# Nanobody design against a Nitrososphaerota eL8/eL30/eS12/Gadd45 domain protein

The surface covered by the binder was an exposed strand edge with a helix on either side, one offering charged side chains and the other a leucine-rich patch near the C-terminus. It belonged to the target, a ribosomal protein eL8/eL30/eS12/Gadd45 domain-containing protein from Nitrososphaerota. The binder was a nanobody of 119 residues, numbered here sequentially along its chain. All structures and binding outcomes were computed, and none was measured in the lab.

Target sequence: MTSLKPFEKTLKNIRKTGKVAYGFKQSLSSSNQSKLIICSSTVTTENITLLEEKCKQNSIPFITTDQNSIGLSKILGLNYRISVFSIIDADESDLNLILSKL

Starting design: QVQLQESGGGLVQAGGSLRLSCAASGSTFAFYSEGWYRQAPGKLRELVAAIYLYGSTKYADSVKGRFTISRDNAKNTVYLQMNSLKAEDTAVYYCNAASVLGSRPYDYWGQGTQVTVSS

In the starting model, the nanobody's CDR3 ran along the strand at target Phe62 and Thr64. CDR2 faced the helix carrying target Asn96 and Leu99, and CDR1 reached from target Lys56 to the terminal Leu102. A script chose the changes, and each variant was built on and compared with the best design so far, called the template.

## Variant 1

Our model suggested that Phe29 to Tyr, Tyr52 to Leu and Ser56 to Gly together enhanced recognition of the target. Tyr29 still lay against target Lys56 and added a hydrogen bond to it. Binder position 52 moved from target Ser100 to Asn96, while Gly56 gave up the serine's hydrogen bond to that asparagine. Nearby, binder Ala30 gained contact with target Ile60 and Pro61, and binder Tyr32 traded target Leu102 for Ser100. No change could be credited alone, and all three entered the template.

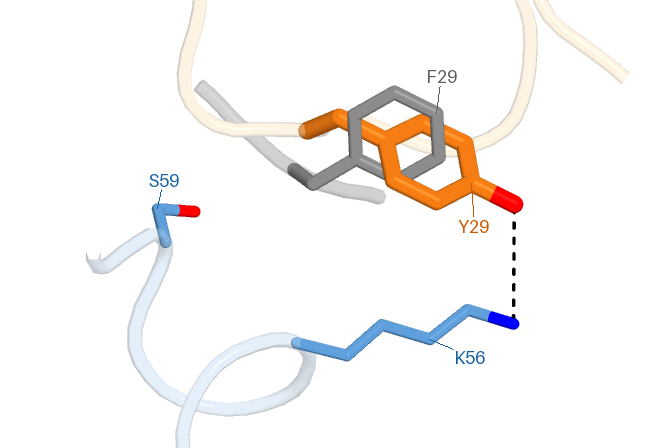
Phe29 to Tyr beside target Lys56 and Ser59, with the old side chain gray, the new one orange and target residues blue. Only one of the repeated predictions is pictured each time, with dashes for its possible hydrogen bonds; the discussion ignores those that don't recur across predictions.

## Variant 2

Grafting Tyr54 to Ser, Lys58 to Ser and Gly102 to Met onto the template greatly loosened its predicted grip. Tyr54 had hydrogen-bonded to the backbone of target Lys35 and nestled against Lys35, Glu92, Leu95 and Leu99, a space serine is probably too short to fill. Binder Gly102 had paired backbone to backbone with target Phe62 and Thr64, whereas Lys58 only grazed target Ser100. The variant could not be placed reliably and was dropped.

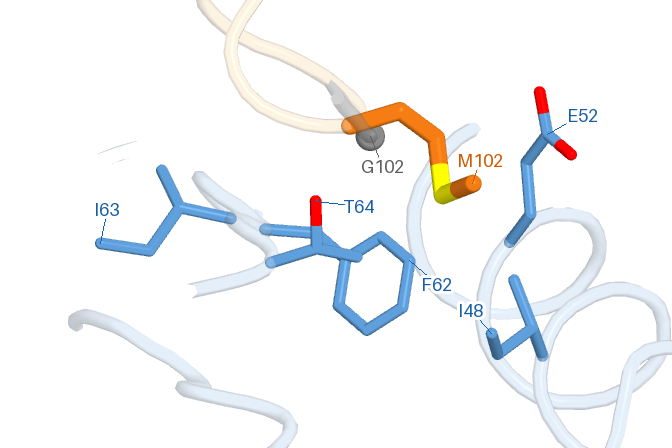
Gly102 to Met, with target Glu52, Phe62, Ile63 and Thr64.

## Variant 3

The combination of Tyr32 to Trp, Gly55 to Lys and Lys58 to Trp was worth a look, because it severely impaired predicted binding. Tyr32 had rested on target Leu99 and Ser100, and the backbone of Gly55 had hydrogen-bonded to target Asn96. Each change added bulk facing the same helix, so crowding was plausible, although no dependable complex emerged to show it. The template was kept.

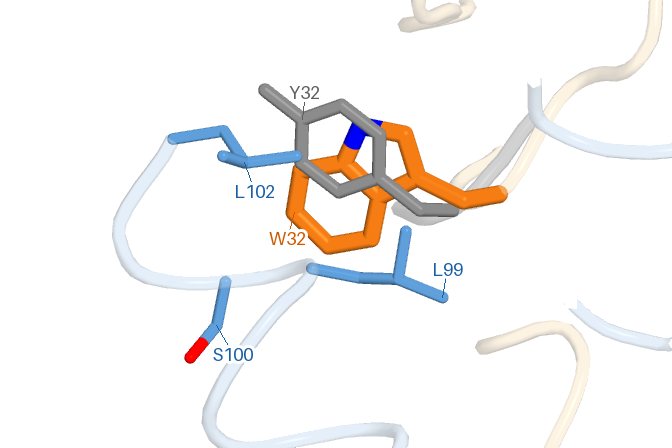
Tyr32 to Trp, with target Leu99, Ser100 and Leu102.

## Variant 4

The variant with Leu52 to Gln, Leu53 to Val and Ser103 to Trp fell far short of the template in computed binding. In CDR2, Leu52 had touched target Asn96 and Leu53 had covered target Pro61, while in CDR3 the Ser103 backbone had bonded to target Met1. Valine may have lacked the reach, or tryptophan the room, but the binding position was too uncertain to tell. None was carried forward.

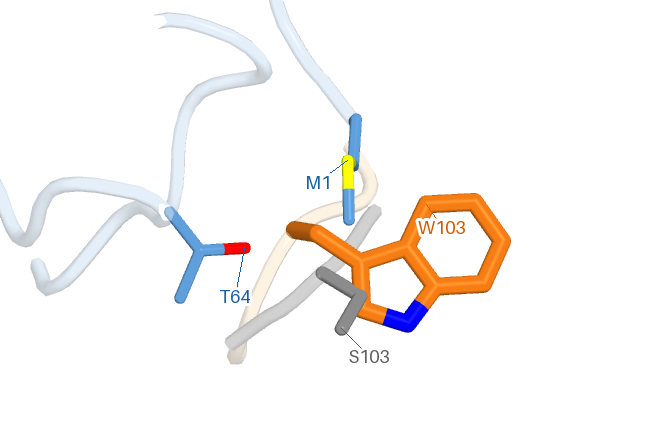
Ser103 to Trp, with target Met1 and Thr64.

## Variant 5

Our model suggested that Tyr54 to Phe, Lys58 to Arg and Val100 to Ala strongly hindered recognition, and the template stayed as it was. Phenylalanine kept the ring but lacked the hydroxyl that bonded to the backbone of target Lys35. Alanine offered less nonpolar surface where Val100 had leaned on target Ile63 and Leu102. Either loss could have explained why no convincing fit was found.

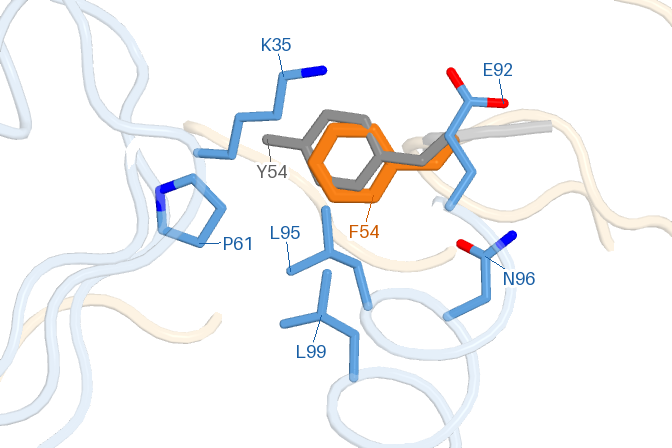
Tyr54 to Phe, with target Lys35, Glu92, Leu95 and Leu99.

## Variant 6

Putting Leu52 to Tyr and Tyr54 to Phe into the template sharply weakened its modelled hold, leaving no trustworthy placement. Tyr52 had been accommodated in the starting design, against target Ser100, so suspicion fell mainly on the missing Tyr54 hydroxyl and its bond to target Lys35. That remained an inference, since the leucine that met target Asn96 was replaced too. Both changes were discarded.

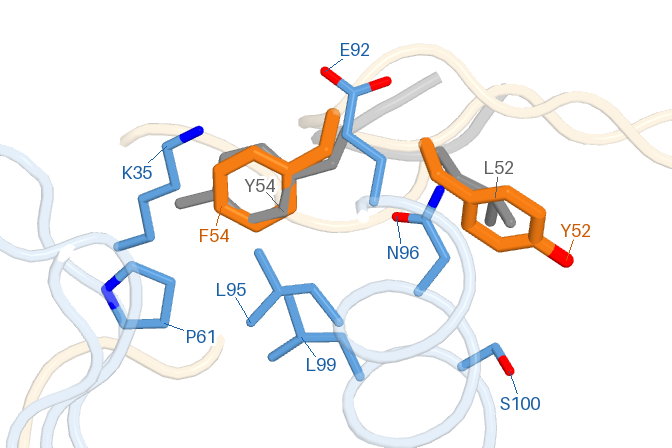
Tyr54 to Phe and Leu52 to Tyr, with target Lys35, Asn96, Leu99 and Ser100.

## Variant 7

Pairing Tyr54 to His with Gly102 to Tyr was notable for a large fall in predicted binding. Histidine can form hydrogen bonds, but its shorter ring may not have reached the backbone of target Lys35. A bulky residue in place of the glycine may also have disturbed the pairing with target Phe62 and Thr64. The complex was unresolved, and the template stood.

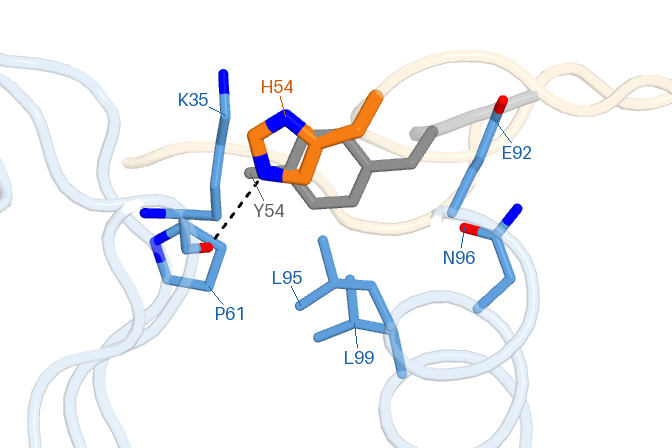
Tyr54 to His, with target Lys35, Glu92, Leu95 and Leu99.

## Variant 8

The variant with Tyr32 to His, Ser33 to Leu and Ala98 to Lys outperformed the template in predicted binding. Where Tyr32 had met target Leu99 and Ser100, His32 met Leu99 and Leu102 and hydrogen-bonded to the backbone of the latter. A compact polar ring may have suited the end of the target chain.

Neither Leu33 nor Lys98 touched the target consistently, so any contribution from them was probably indirect. Binder Leu52 gained contact with target Ser100, while Ala30 left target Pro61 and Gly55 lost its bond to target Asn96. This variant became the template.

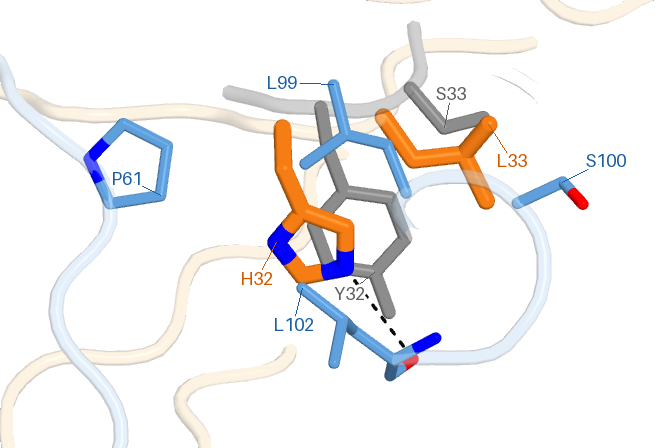
Tyr32 to His and Ser33 to Leu, with target Pro61, Leu99, Ser100 and Leu102.

## Variant 9

Our model suggested that Thr28 to Glu, Tyr54 to Lys and Ser103 to His made recognition much poorer, with no clear binding position. Tyr54 had lain among target Lys35, Leu95 and Leu99, where a flexible, charged chain seemed a poor substitute for a ring. Thr28 had only brushed target Lys56, and Ser103 had bonded to target Thr64 through its own backbone. The changes were set aside.

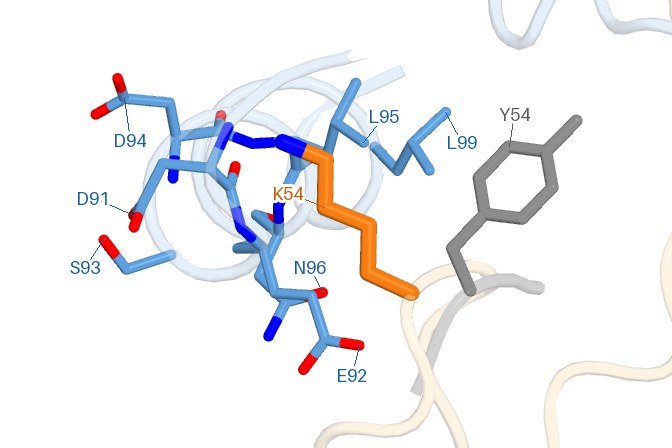
Tyr54 to Lys, laid onto the earlier design's pose, with target Glu92, Leu95, Asn96 and Leu99.

## Variant 10

Grafting Leu52 to His, Tyr54 to Phe and Val100 to Thr onto the template cost much of its predicted grip. The hydroxyl facing target Lys35 was again absent, while threonine put a polar group where valine had met the nonpolar target residues Ile63 and Leu102. Histidine replaced a leucine that had spanned target Asn96 and Ser100. No firm model separated these effects, and the template was retained.

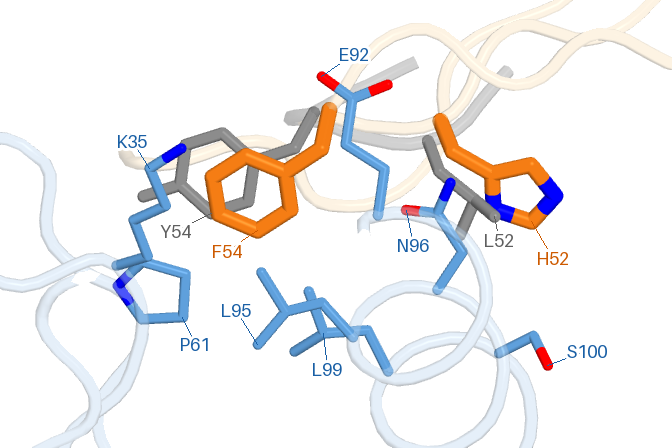
Tyr54 to Phe and Leu52 to His, with target Lys35, Asn96, Leu99 and Ser100.

## Variant 11

Tyr54 to Met, Val100 to Asp and Gly102 to Leu deserved a look, because together they greatly reduced computed binding. Methionine could not donate the tyrosine's hydrogen bond to target Lys35. In the old arrangement, aspartate would have brought a charge against target Ile63 and Leu102, and leucine might have strained the pairing with the strand. No reliable new arrangement appeared, and the variant was dropped.

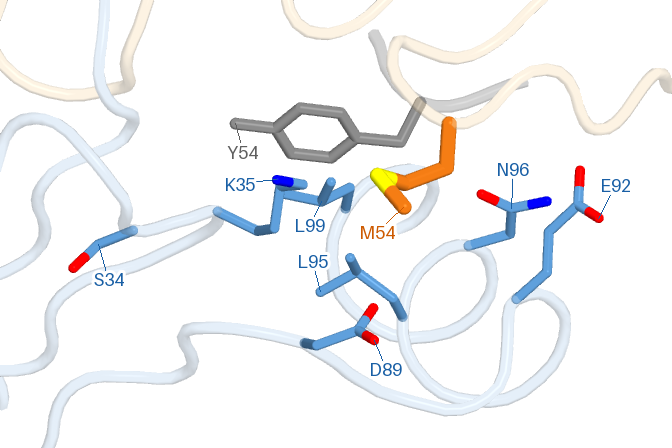
Tyr54 to Met, with target Ser34, Lys35, Leu95 and Leu99.

## Variant 12

The variant with Ala30 to Arg, Tyr54 to Arg and Val100 to Ser trailed the template widely in predicted binding and was not kept. The small Ala30 had sat against target Ser59 and Ile60, perhaps with little room for arginine. The other changes removed the ring beside target Leu95 and Leu99 and the nonpolar contact with target Ile63. Where the new side chains would lie remained uncertain.

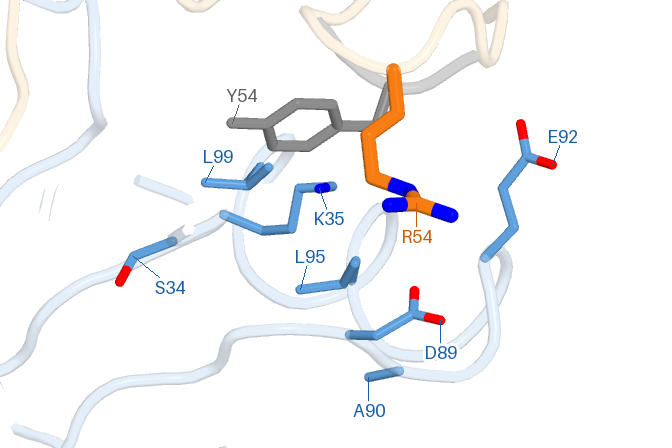
Tyr54 to Arg, with target Lys35, Asp89, Glu92 and Leu95.

## Variant 13

Our model suggested that Leu52 to His, Leu53 to Ser and Tyr54 to Asn badly hampered recognition. This stretch of CDR2 had covered target Pro61, Lys35 and the helix face from Leu95 to Ser100. Making it polar throughout probably removed too much hydrophobic packing, though no credible complex was available to check. The template was unchanged.

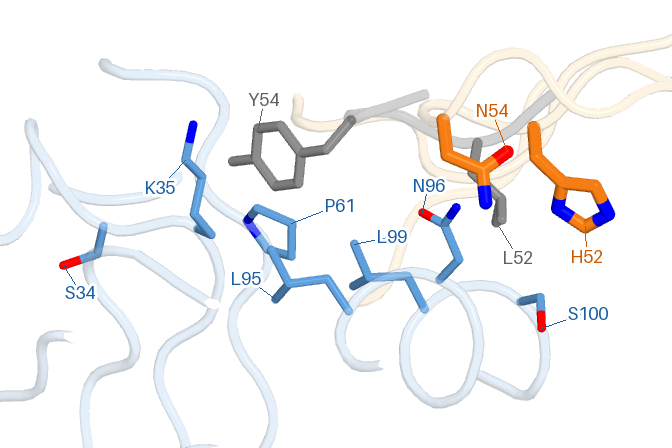
Tyr54 to Asn and Leu52 to His, with target Lys35, Pro61, Asn96 and Leu99.

## Variant 14

Adding Thr28 to Ser and His32 to Tyr to the template loosened its predicted grip, and neither was adopted. The restored tyrosine still lay against target Leu99 and Leu102 but lacked the histidine's hydrogen bond to the Leu102 backbone. Binder position 28 stayed at the fringe, near target Lys56, which made the lost bond the likelier cause without isolating it.

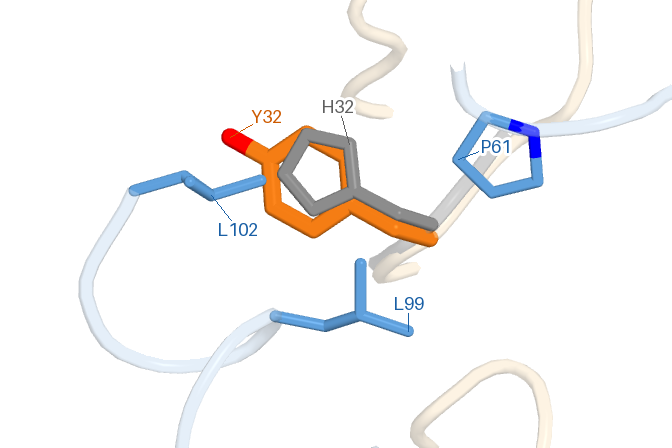
His32 to Tyr, with target Pro61, Leu99 and Leu102.

## Variant 15

Gly56 to His with Lys58 to Arg was worth a look, because it lowered predicted binding despite a closer contact. His56 settled against target Asn96, which glycine had hardly reached, and Arg58 skimmed target Ser100 much as lysine had. The contacts did not explain the decline. The template was kept.

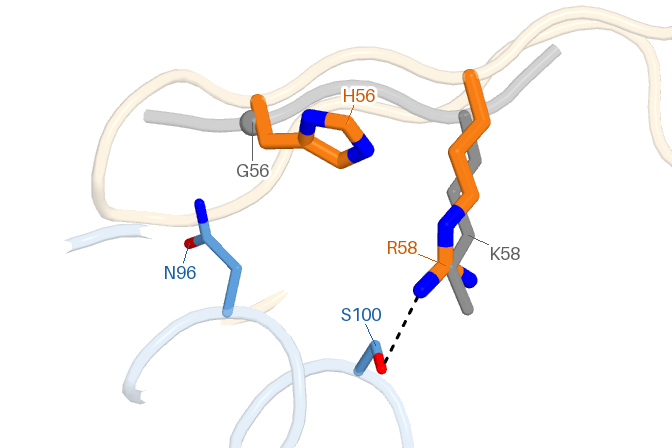
Gly56 to His and Lys58 to Arg, with target Asn96 and Ser100.

## Variant 16

The variant with Ala30 to Leu, Gly56 to Asn and Gly102 to Met greatly underperformed the template in modelled binding and was discarded. It found no settled position even with Tyr54 intact. Glycine allows close approach and unusual backbone angles, which the pairing with target Phe62 and Thr64 may have required. Added bulk beside target Ser59 and Ile60, or beside target Asn96, could also have contributed.

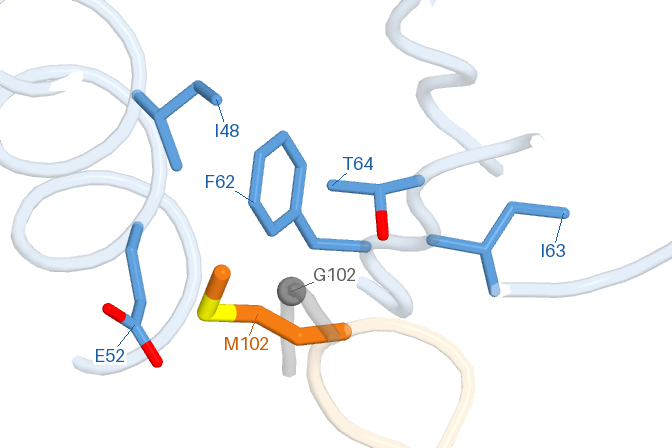
Gly102 to Met, with target Ile48, Glu52, Phe62 and Thr64.

## Variant 17

Our model suggested that Leu52 to Asn and Pro105 to Thr greatly enhanced recognition, and both entered the template. Leu52 had simply rested on target Asn96 and Ser100, whereas Asn52 hydrogen-bonded to Asn96 and touched Leu99. A short amide plausibly matched this polar spot on the helix. Binder position 105 made no lasting contact before or after, but removing proline could have relaxed CDR3, so the credit belonged to the pair.

Elsewhere, binder His32 reached target Pro61, Leu33 reached target Ser100, and the Thr57 backbone bonded to target Asn96. Binder Val100 lost its backbone bond to target Phe62, and Leu101 its contact with target Cys55.

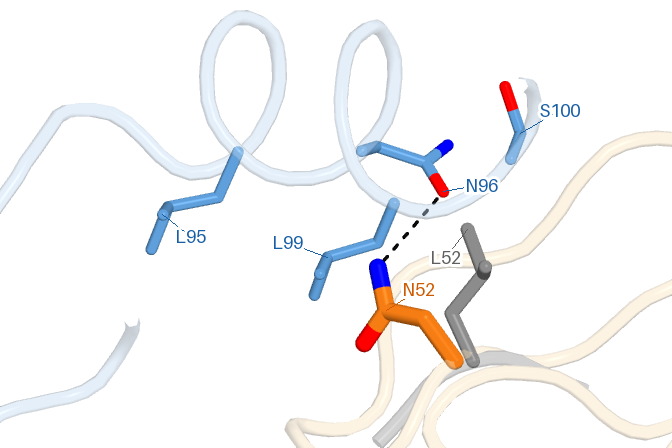
Leu52 to Asn, with target Leu95, Asn96, Leu99 and Ser100.

## The final design

Variant 17 was the best overall, with predicted binding far better than the start. It carried Phe29 to Tyr, Tyr32 to His, Ser33 to Leu, Tyr52 to Asn, Ser56 to Gly, Ala98 to Lys and Pro105 to Thr.

Final sequence: QVQLQESGGGLVQAGGSLRLSCAASGSTYAFHLEGWYRQAPGKLRELVAAINLYGGTKYADSVKGRFTISRDNAKNTVYLQMNSLKAEDTAVYYCNAKSVLGSRTYDYWGQGTQVTVSS

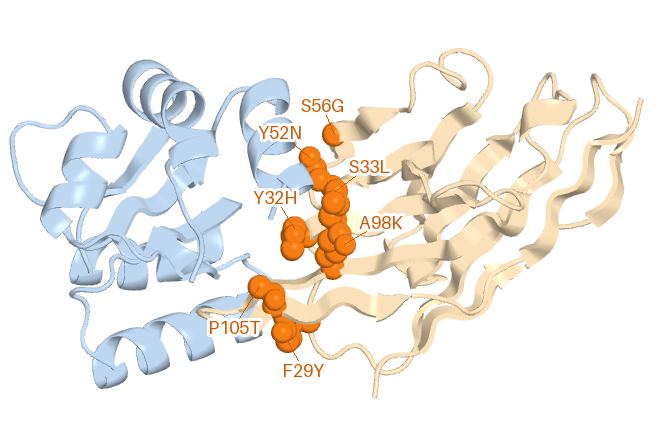
The final complex, with the target pale blue, the binder pale orange and side chains that differ from the start as orange spheres.

## What this target wants from a binder

On the leucine-rich side, the predictions favored tyrosine at binder position 54, with its ring against target Lys35 and Leu99 and its hydroxyl on the Lys35 backbone. They also favored designs with compact hydrogen-bonding residues nearby: Asn52 for target Asn96, and His32 for the backbone of target Leu102.

Along the strand, they favored glycine at binder position 102, paired with target Phe62 and Thr64, supported by nonpolar Val100 on target Ile63 and Leu53 on target Pro61. Toward the charged helix, the confidently modelled final interface had a small Ala30 at target Ser59, Tyr29 and Leu101 against target Lys56, and a salt bridge from Arg104 to target Glu52.

The predictions disfavored every variant that replaced binder Tyr54, even with phenylalanine, or gave Gly102 a side chain. Variants that enlarged Ala30, shortened Leu53 or replaced Val100 also fared poorly, though Val100 was only ever changed alongside Tyr54. No change was tried alone, so these preferences were inferred from combinations. The safest reading was to keep the tyrosine and the strand pairing, avoid extra bulk, and offer small polar partners to the helix and chain end.